Side-chain substitutions in an antibody Fv directed at transcription elongation factor Spt4

Target, Spt4: MAAKKPSACGECHLVLADGVDQCPRHPSSRVSSDWNGYVIIMQPNRSEIAKRLQVELPGKYALKVNIN

Starting Fv, with heavy (HC) and light (LC) chains each numbered sequentially: VH: QVQLVQSGAEVKKPGSSVKVSCKASGGSISDYSIGWVRQAPGQGLEWVGSVVAMFGITNYARKFQGRVTITADKSSNIAYMELTSLRFEDTAVYYCARAGSIGTDYDGNVVFIGIDVWGQGTTVTVSS VL: QSALTQPPSASGSPGQSVTISCTGTYNDIGRYDFVSWYQQHAGKVPKLMIFEVSQRPSGVPDRFSGSKSGNTASLTVSGLQAEDEADYYCSSYDNSLKAEVFGGGTKLTVL

Predicted starting complex, target first:
Amino acid sequence: MAAKKPSACGECHLVLADGVDQCPRHPSSRVSSDWNGYVIIMQPNRSEIAKRLQVELPGKYALKVNIN
Amino acid sequence: QVQLVQSGAEVKKPGSSVKVSCKASGGSISDYSIGWVRQAPGQGLEWVGSVVAMFGITNYARKFQGRVTITADKSSNIAYMELTSLRFEDTAVYYCARAGSIGTDYDGNVVFIGIDVWGQGTTVTVSS
Amino acid sequence: QSALTQPPSASGSPGQSVTISCTGTYNDIGRYDFVSWYQQHAGKVPKLMIFEVSQRPSGVPDRFSGSKSGNTASLTVSGLQAEDEADYYCSSYDNSLKAEVFGGGTKLTVL
Repeated sequence: MAAKKPSACGECHLVLADGVDQCPRHPSSRVSSDWNGYVIIMQPNRSEIAKRLQVELPGKYALKVNIN
Repeated sequence: QVQLVQSGAEVKKPGSSVKVSCKASGGSISDYSIGWVRQAPGQGLEWVGSVVAMFGITNYARKFQGRVTITADKSSNIAYMELTSLRFEDTAVYYCARAGSIGTDYDGNVVFIGIDVWGQGTTVTVSS
Repeated sequence: QSALTQPPSASGSPGQSVTISCTGTYNDIGRYDFVSWYQQHAGKVPKLMIFEVSQRPSGVPDRFSGSKSGNTASLTVSGLQAEDEADYYCSSYDNSLKAEVFGGGTKLTVL
């Protein structure tokens, strides 16, 4: 049985834990299970991709999130 | 489904250069990262480098630093790997590959952790 | 070039389970959870079976599972089928080389 794809935050792109439907950092932002690619960021202050994604905390972030 | 189609086989002399193309279809390379992996005859897999196409961020294995250039042309949906100063040991099948998942090391370098779509491979033979 | 150590061969009968080991060092498998496993049938391109130590891509049967302990990662294939006969490569990220490293491959034979 395949696992359900988690949602990602439309604002910060954080990939949420399984079954979570609200971003803990942006509770009013839309979330979506329609996202492509991800990056695991360990040291945001050292990571160019973290700077371009505008994230300051370690985590898993979707590269593209589609909100509809 | 995303598919990656690579340019044809190349026979090159030592000291020359090769540029291999990798055209994506069924999806945009700007949504993912493109990596390059080679396999010498009878040997295992070896990572060459990558580009995060959306941002143009590259990461090259240290042994290829200074000899490899990896680019992505988002408008044509084609990635390229150019390897210069070819040596006999560069003889291999070169695969382009899409990573659906990437990471960073503790120094912030991009790391491919899951290569989920592979091109058909391009045989590069370095022979005098 | 750091190689991850895999047994050169493994075998099992249909329906049995086989575990393929992949031993590295603290600087690769022990340092990051960036372990992947690839299946390569003869004359074909590799296929991703496991990533992030234990995650299965969509379309990979759940009889393929991955784990690690210390510096050793493991791929377990349960319910062995004839189509599982292939070469299997592990990979990880080596912090000193700043590159992915691959194991030498294990030829899995289904008896």

All structures and changes in binding described here are computational predictions, and none has been checked by experiment.

1. HC F55E with HC Y106Q is predicted to be deleterious relative to the starting design, which remains the current lead. HC F55 in CDR-H2 lies against target I49, R52 and L53, while HC Y106 in CDR-H3 rests on target M42 and Q43. The variant cannot be placed reliably on Spt4. Exchanging aromatic rings for flexible polar side chains plausibly sacrifices packing, though the effects cannot be separated.

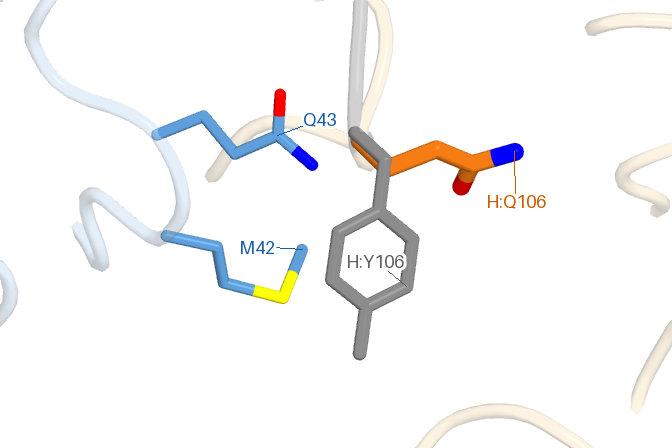
HC Y106Q beside target M42 and Q43, with the old side chain gray, the new one orange and target residues blue. Throughout, dashed lines are the polar contacts of just the one model drawn; the discussion ignores those that don't recur across predictions.

2. HC T104E, in CDR-H3, is predicted to be strongly beneficial and becomes the current lead. Threonine hydrogen-bonds to the backbone of target I40 and M42. Glutamate keeps the backbone-to-backbone pairing with I40 and replaces the other bonds with packing on target V39 and a hydrogen bond to target S47. Its length probably lets it cover nonpolar surface while reaching a polar partner. HC M54 also gains contact with target L63, although HC I113 loses its packing on target I40 and LC E52 its salt bridge to target K60.

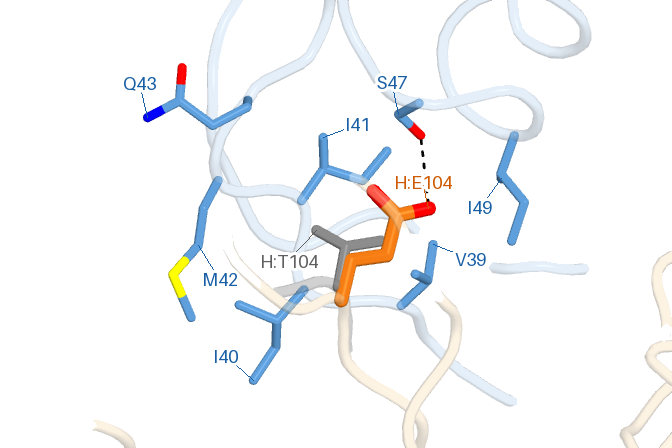
HC T104E among target V39, I40, M42 and S47.

3. HC S101N with HC I102L, both in CDR-H3, is predicted to be beneficial, and both are carried forward. Asparagine packs on target Y38, as serine does, and adds a hydrogen bond to its backbone. Leucine preserves the backbone pairing with target Y38 and I40 and extends the packing from target V39 to L63. Branching farther from the backbone may help it reach that hydrophobic neighbor, but either substitution could supply the gain. Elsewhere, HC I113 regains target I40 and HC F55 loses its backbone hydrogen bond to target R52.

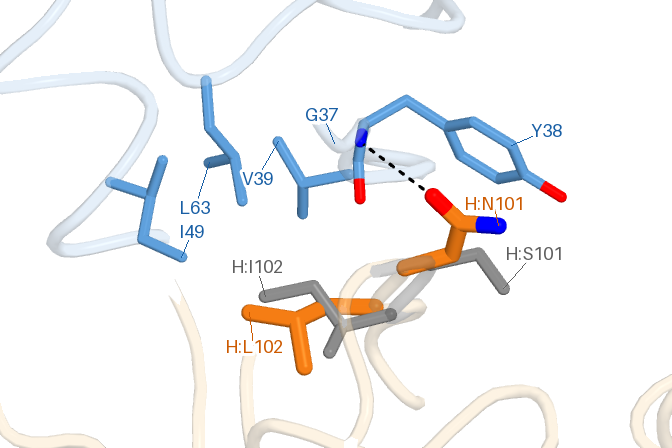
HC S101N and HC I102L with target Y38, V39 and L63.

4. The combination of HC D31Y and HC Y106E is predicted to be deleterious and is not kept. In CDR-H1, tyrosine still lies against target K64 but cannot form aspartate's salt bridge. Glutamate at HC 106 only grazes target M42, Q43 and R46, giving up the ring's packing and a backbone hydrogen bond to R46. Either loss could explain the result.

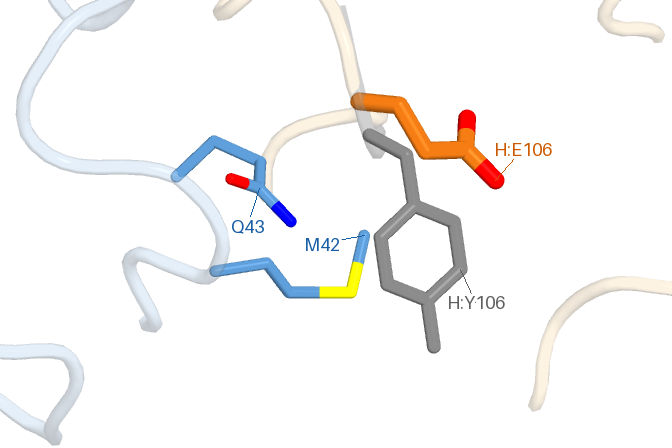
HC Y106E near target M42 and Q43.

5. HC G103A is predicted to be neutral, so glycine stays. This CDR-H3 residue makes only glancing contact with target I40, and alanine merely brushes target V39 and I40. Neighboring contacts shift without net advantage. There appears to be room for a methyl group, but little for it to gain.

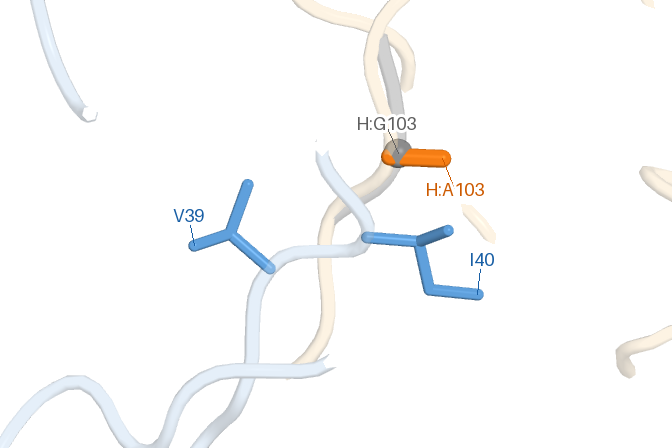
HC G103A beside target V39 and I40.

6. Together, HC L102V and HC I113W are predicted to be strongly deleterious, and both are discarded. In the current lead, HC L102 packs on target V39 and L63, and HC I113, also in CDR-H3, on target I40. The variant has no dependable bound structure. Valine may be too short or tryptophan too bulky, but there are no contacts to decide between these explanations.

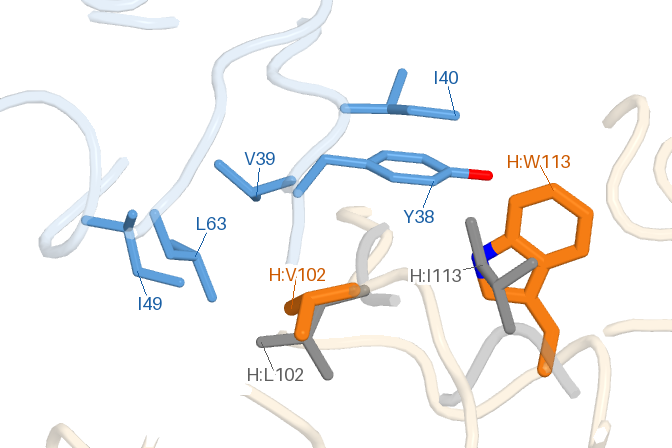
HC L102V and HC I113W with target Y38, V39, I40 and L63.

7. For HC N101K with LC Y32E, the predicted effect is neutral, and the current lead stands. Lysine packs on target Y38 without asparagine's hydrogen bond to its backbone, while HC G100 gains a backbone pairing with Y38 that may compensate. In CDR-L1, glutamate gives up most of tyrosine's contact with target M42. That contact seems dispensable, unless the paired changes mask its loss.

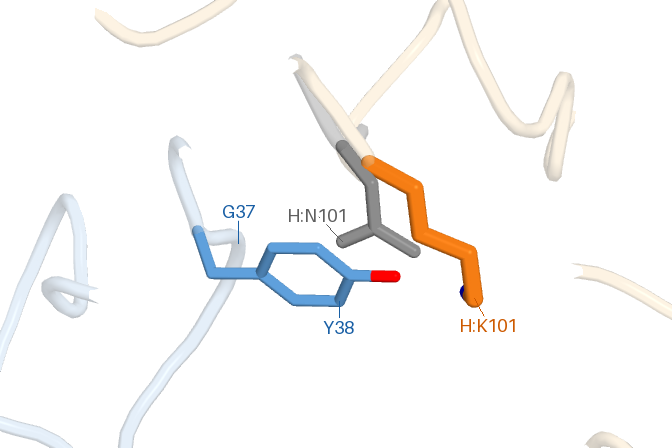
HC N101K next to target G37 and Y38.

8. HC F55Q with HC E104D is predicted to be strongly deleterious, and neither is retained. Glutamine contacts target E48 in place of the ring's packing on target I49 and R52. Aspartate keeps the bonds to target I40 and S47, but its shorter side chain leaves target V39 for I41 and M42, bonding to the M42 backbone much as threonine does. Keeping the charge at HC 104 does not protect this pair, perhaps because hydrophobic packing suffers at one or both sites.

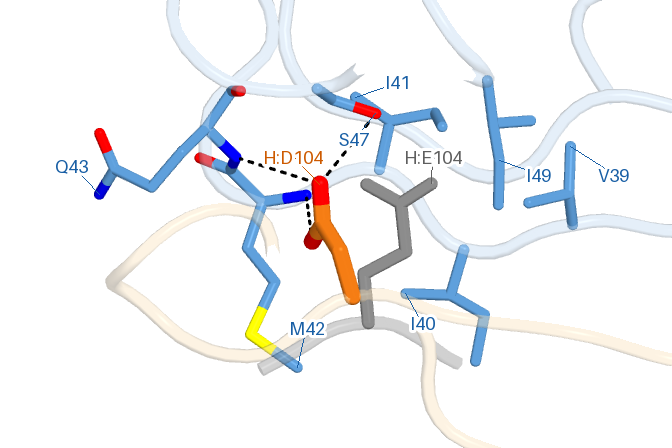
HC E104D among target V39, I40, I41, M42 and S47.

9. HC Y32N, in CDR-H1, is predicted to be neutral and is not adopted. Neither tyrosine nor asparagine makes a persistent contact with Spt4, which is consistent with the lack of change. Belonging to a CDR does not by itself place a residue in the interface.

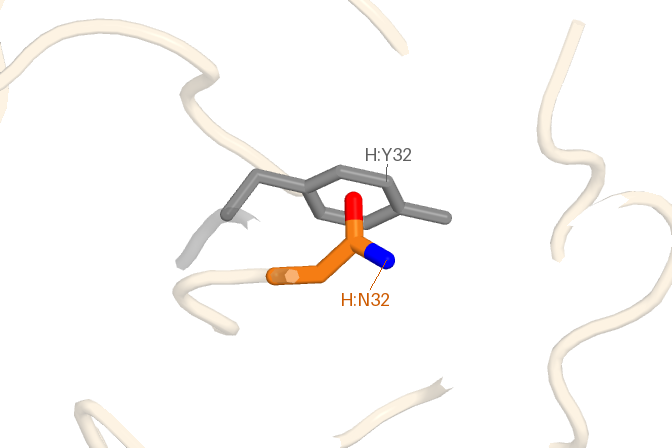
HC Y32N, with no target residue close enough to be drawn.

10. Pairing HC N101D with HC E104V is predicted to be strongly deleterious, leaving the current lead unchanged. No reliable complex emerges, so the explanation rests on chemistry. Aspartate lacks the amide donor that asparagine can offer the backbone of target Y38. Valine has neither glutamate's reach nor a polar group for target S47.

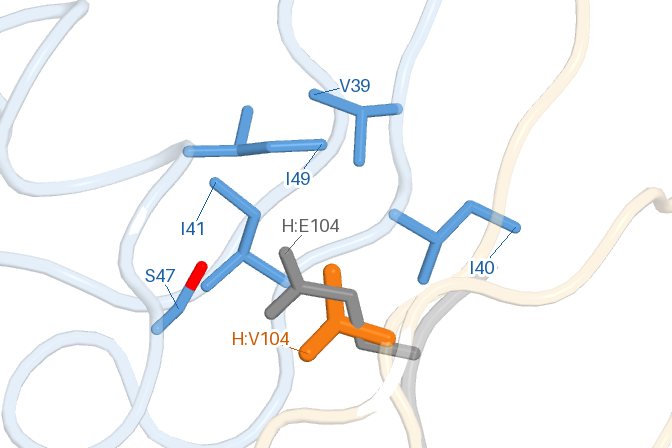
HC E104V with target V39, I40 and S47.

11. HC G100I with HC I113L is predicted to be beneficial, and this variant becomes the current lead. Glycine only skims target G37, Y38 and L63, whereas isoleucine gives this CDR-H3 position a side chain that packs on target N36. Leucine at HC 113 maintains the packing on target I40. HC F55 also recovers its backbone hydrogen bond to target R52, while HC D31 loses packing on target K64. Filling vacant space is an attractive explanation, but a better leucine fit may contribute too.

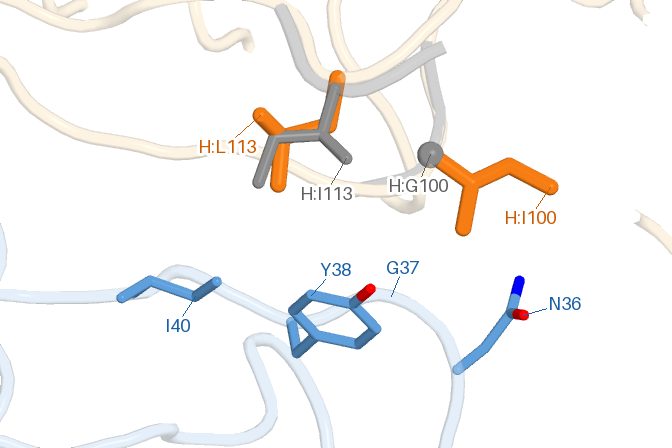
HC G100I and HC I113L with target N36, G37, Y38 and I40.

12. On its own, HC N101D is predicted to be deleterious, so asparagine stays. Aspartate still packs on target Y38 but loses the hydrogen bond to its backbone, and HC L102 loses contact with target L63. Lysine also lacks that bond in the neutral pair of trial 7, so the negative charge may be part of the problem, perhaps because LC E52 also sits against Y38. The milder outcome than in trial 10 suggests that HC E104V adds to the penalty there, although the backgrounds differ.

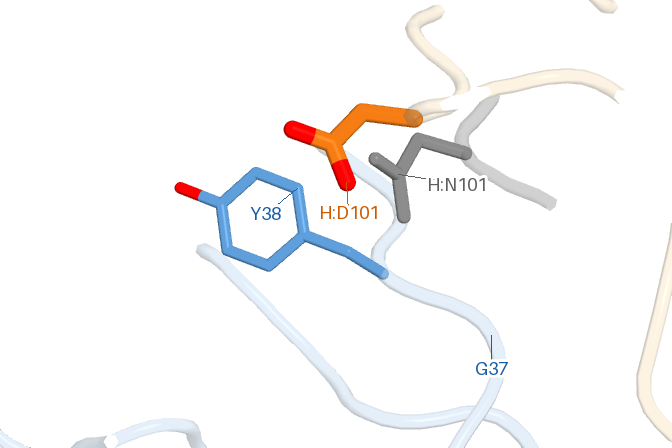
HC N101D next to target G37 and Y38.

13. HC G103S with HC Y106F is predicted to be deleterious and is set aside. Serine adds a hydrogen bond to the backbone of target I40. Phenylalanine keeps the contacts with target M42 and R46 but loses target Q43. Meanwhile, HC M54 and HC L102 separate from target L63, and HC L113 from target I40. New hydrogen bonding apparently fails to repay the lost packing, whichever substitution causes it.

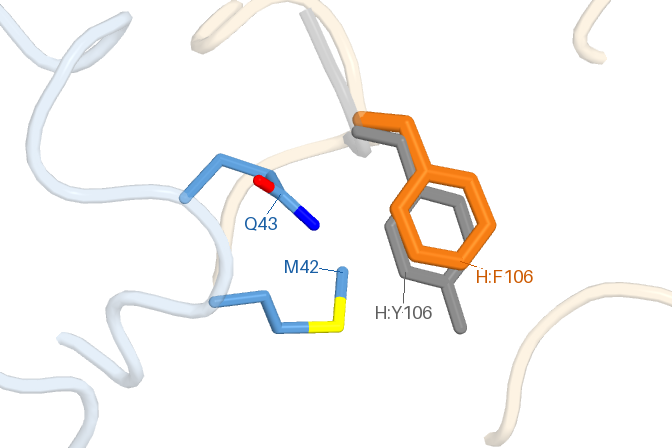
HC Y106F beside target M42 and Q43.

14. The single substitution HC G103E is predicted to be strongly deleterious, and glycine is again retained. Glutamate packs on target I40, but HC L113 loses that same partner. HC N101 also loses its bond to the target Y38 backbone, and LC Y32 its packing on target M42. Since alanine is tolerated, a long, charged side chain probably crowds this hydrophobic site and displaces its neighbors.

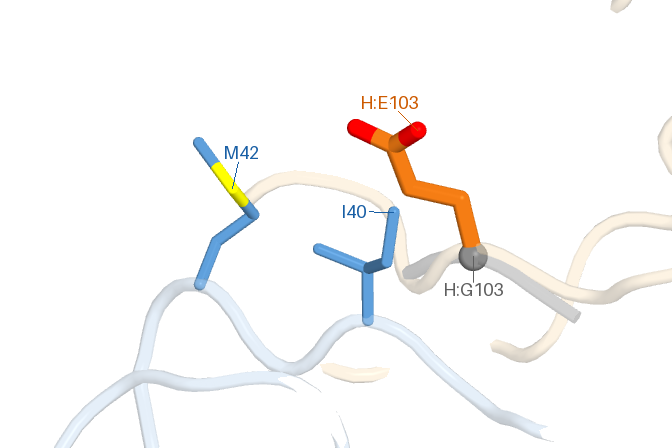
HC G103E with target I40 and M42.

15. HC I100N with HC E104N is predicted to be strongly deleterious and is not carried forward. At HC 100, a hydrogen bond to target N36 replaces packing against it. At HC 104, asparagine keeps the bonds to target I40 and S47 but loses target V39, and HC L102 loses target L63. As in trial 8, a shorter side chain reaches S47 without covering V39. This suggests that the hydrogen bond alone is insufficient, although both trials include another substitution.

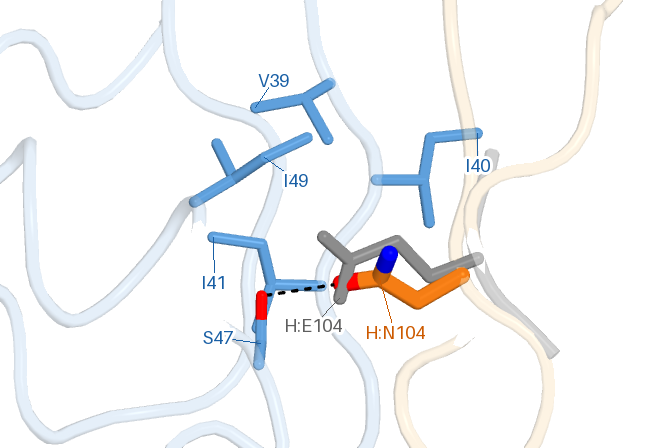
HC E104N among target V39, I40 and S47.

16. The prediction for HC G108S with HC L113I is deleterious, and the current lead holds. In CDR-H3, glycine only just reaches target R46 and S47, whereas serine packs on both and hydrogen-bonds to the backbone of target Q43. Isoleucine at HC 113 retains only faint contact with target I40. That loss may outweigh the gains, or the loop may need glycine's flexibility.

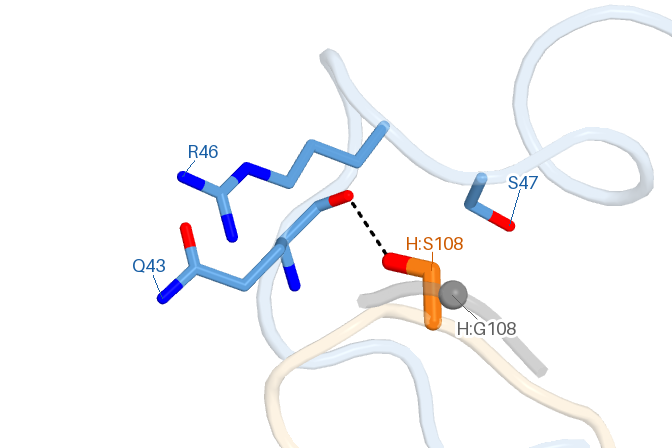
HC G108S near target Q43, R46 and S47.

17. HC I57V with LC F34Y is predicted to be neutral, and neither is adopted. In CDR-H2, the shorter valine keeps target E48 but loses target I49. In CDR-L1, tyrosine remains as peripheral as phenylalanine, grazing target I40 and M42. New packing of HC F55 on target L53 and HC L113 on target Y38 may offset the loss.

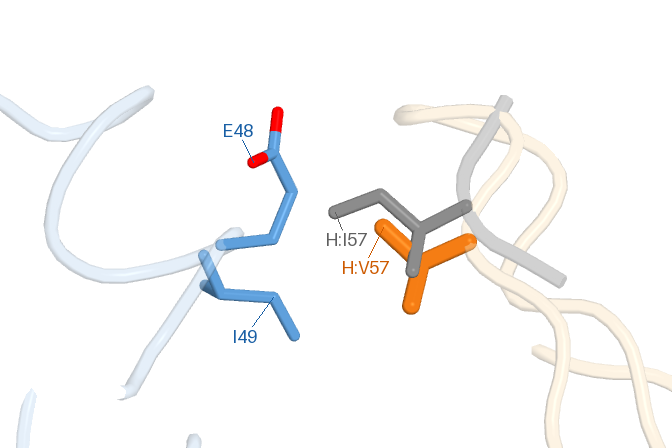
HC I57V beside target E48 and I49.

The best design overall is that of trial 11, which carries HC G100I, S101N, I102L, T104E and I113L, all in CDR-H3. It is predicted to bind much better than the starting Fv, with a confidently modelled interface.

Final sequence: VH: QVQLVQSGAEVKKPGSSVKVSCKASGGSISDYSIGWVRQAPGQGLEWVGSVVAMFGITNYARKFQGRVTITADKSSNIAYMELTSLRFEDTAVYYCARAINLGEDYDGNVVFLGIDVWGQGTTVTVSS VL: QSALTQPPSASGSPGQSVTISCTGTYNDIGRYDFVSWYQQHAGKVPKLMIFEVSQRPSGVPDRFSGSKSGNTASLTVSGLQAEDEADYYCSSYDNSLKAEVFGGGTKLTVL

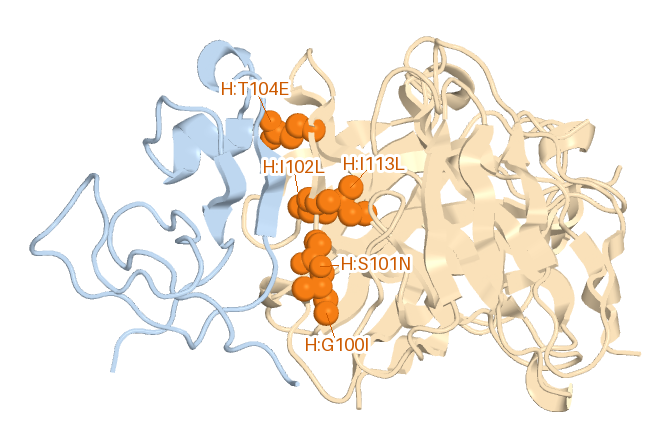
The whole final complex, with the target pale blue, the binder pale orange and side chains that differ from the start shown as orange spheres.

For this target, the predictions favor a CDR-H3 that pairs its backbone with the Spt4 strand at Y38 and I40, through HC 102 and HC 104. The clearest preference is for glutamate at HC 104, long enough to cover target V39 while bonding to target S47. Around it, the favored residues are an uncharged amide at HC 101 for target Y38 and aliphatic side chains at HC 100, 102 and 113 for target N36, V39 with L63, and I40, respectively. The gains at these surrounding positions come from paired substitutions, so individual credit is uncertain.

The best model also keeps aromatic rings at HC 55, against target I49 and R52, and HC 106, against target M42 and Q43. HC D31 and HC D107 form salt bridges to target K64 and R46, though the latter position is untested. The predictions argue against aspartate at HC 101 and anything much larger than alanine at HC 103. From paired trials, they also disfavor shorter side chains at HC 104, polar replacements for the rings at HC 55 and 106, and hydrogen bonds gained at the expense of hydrophobic packing.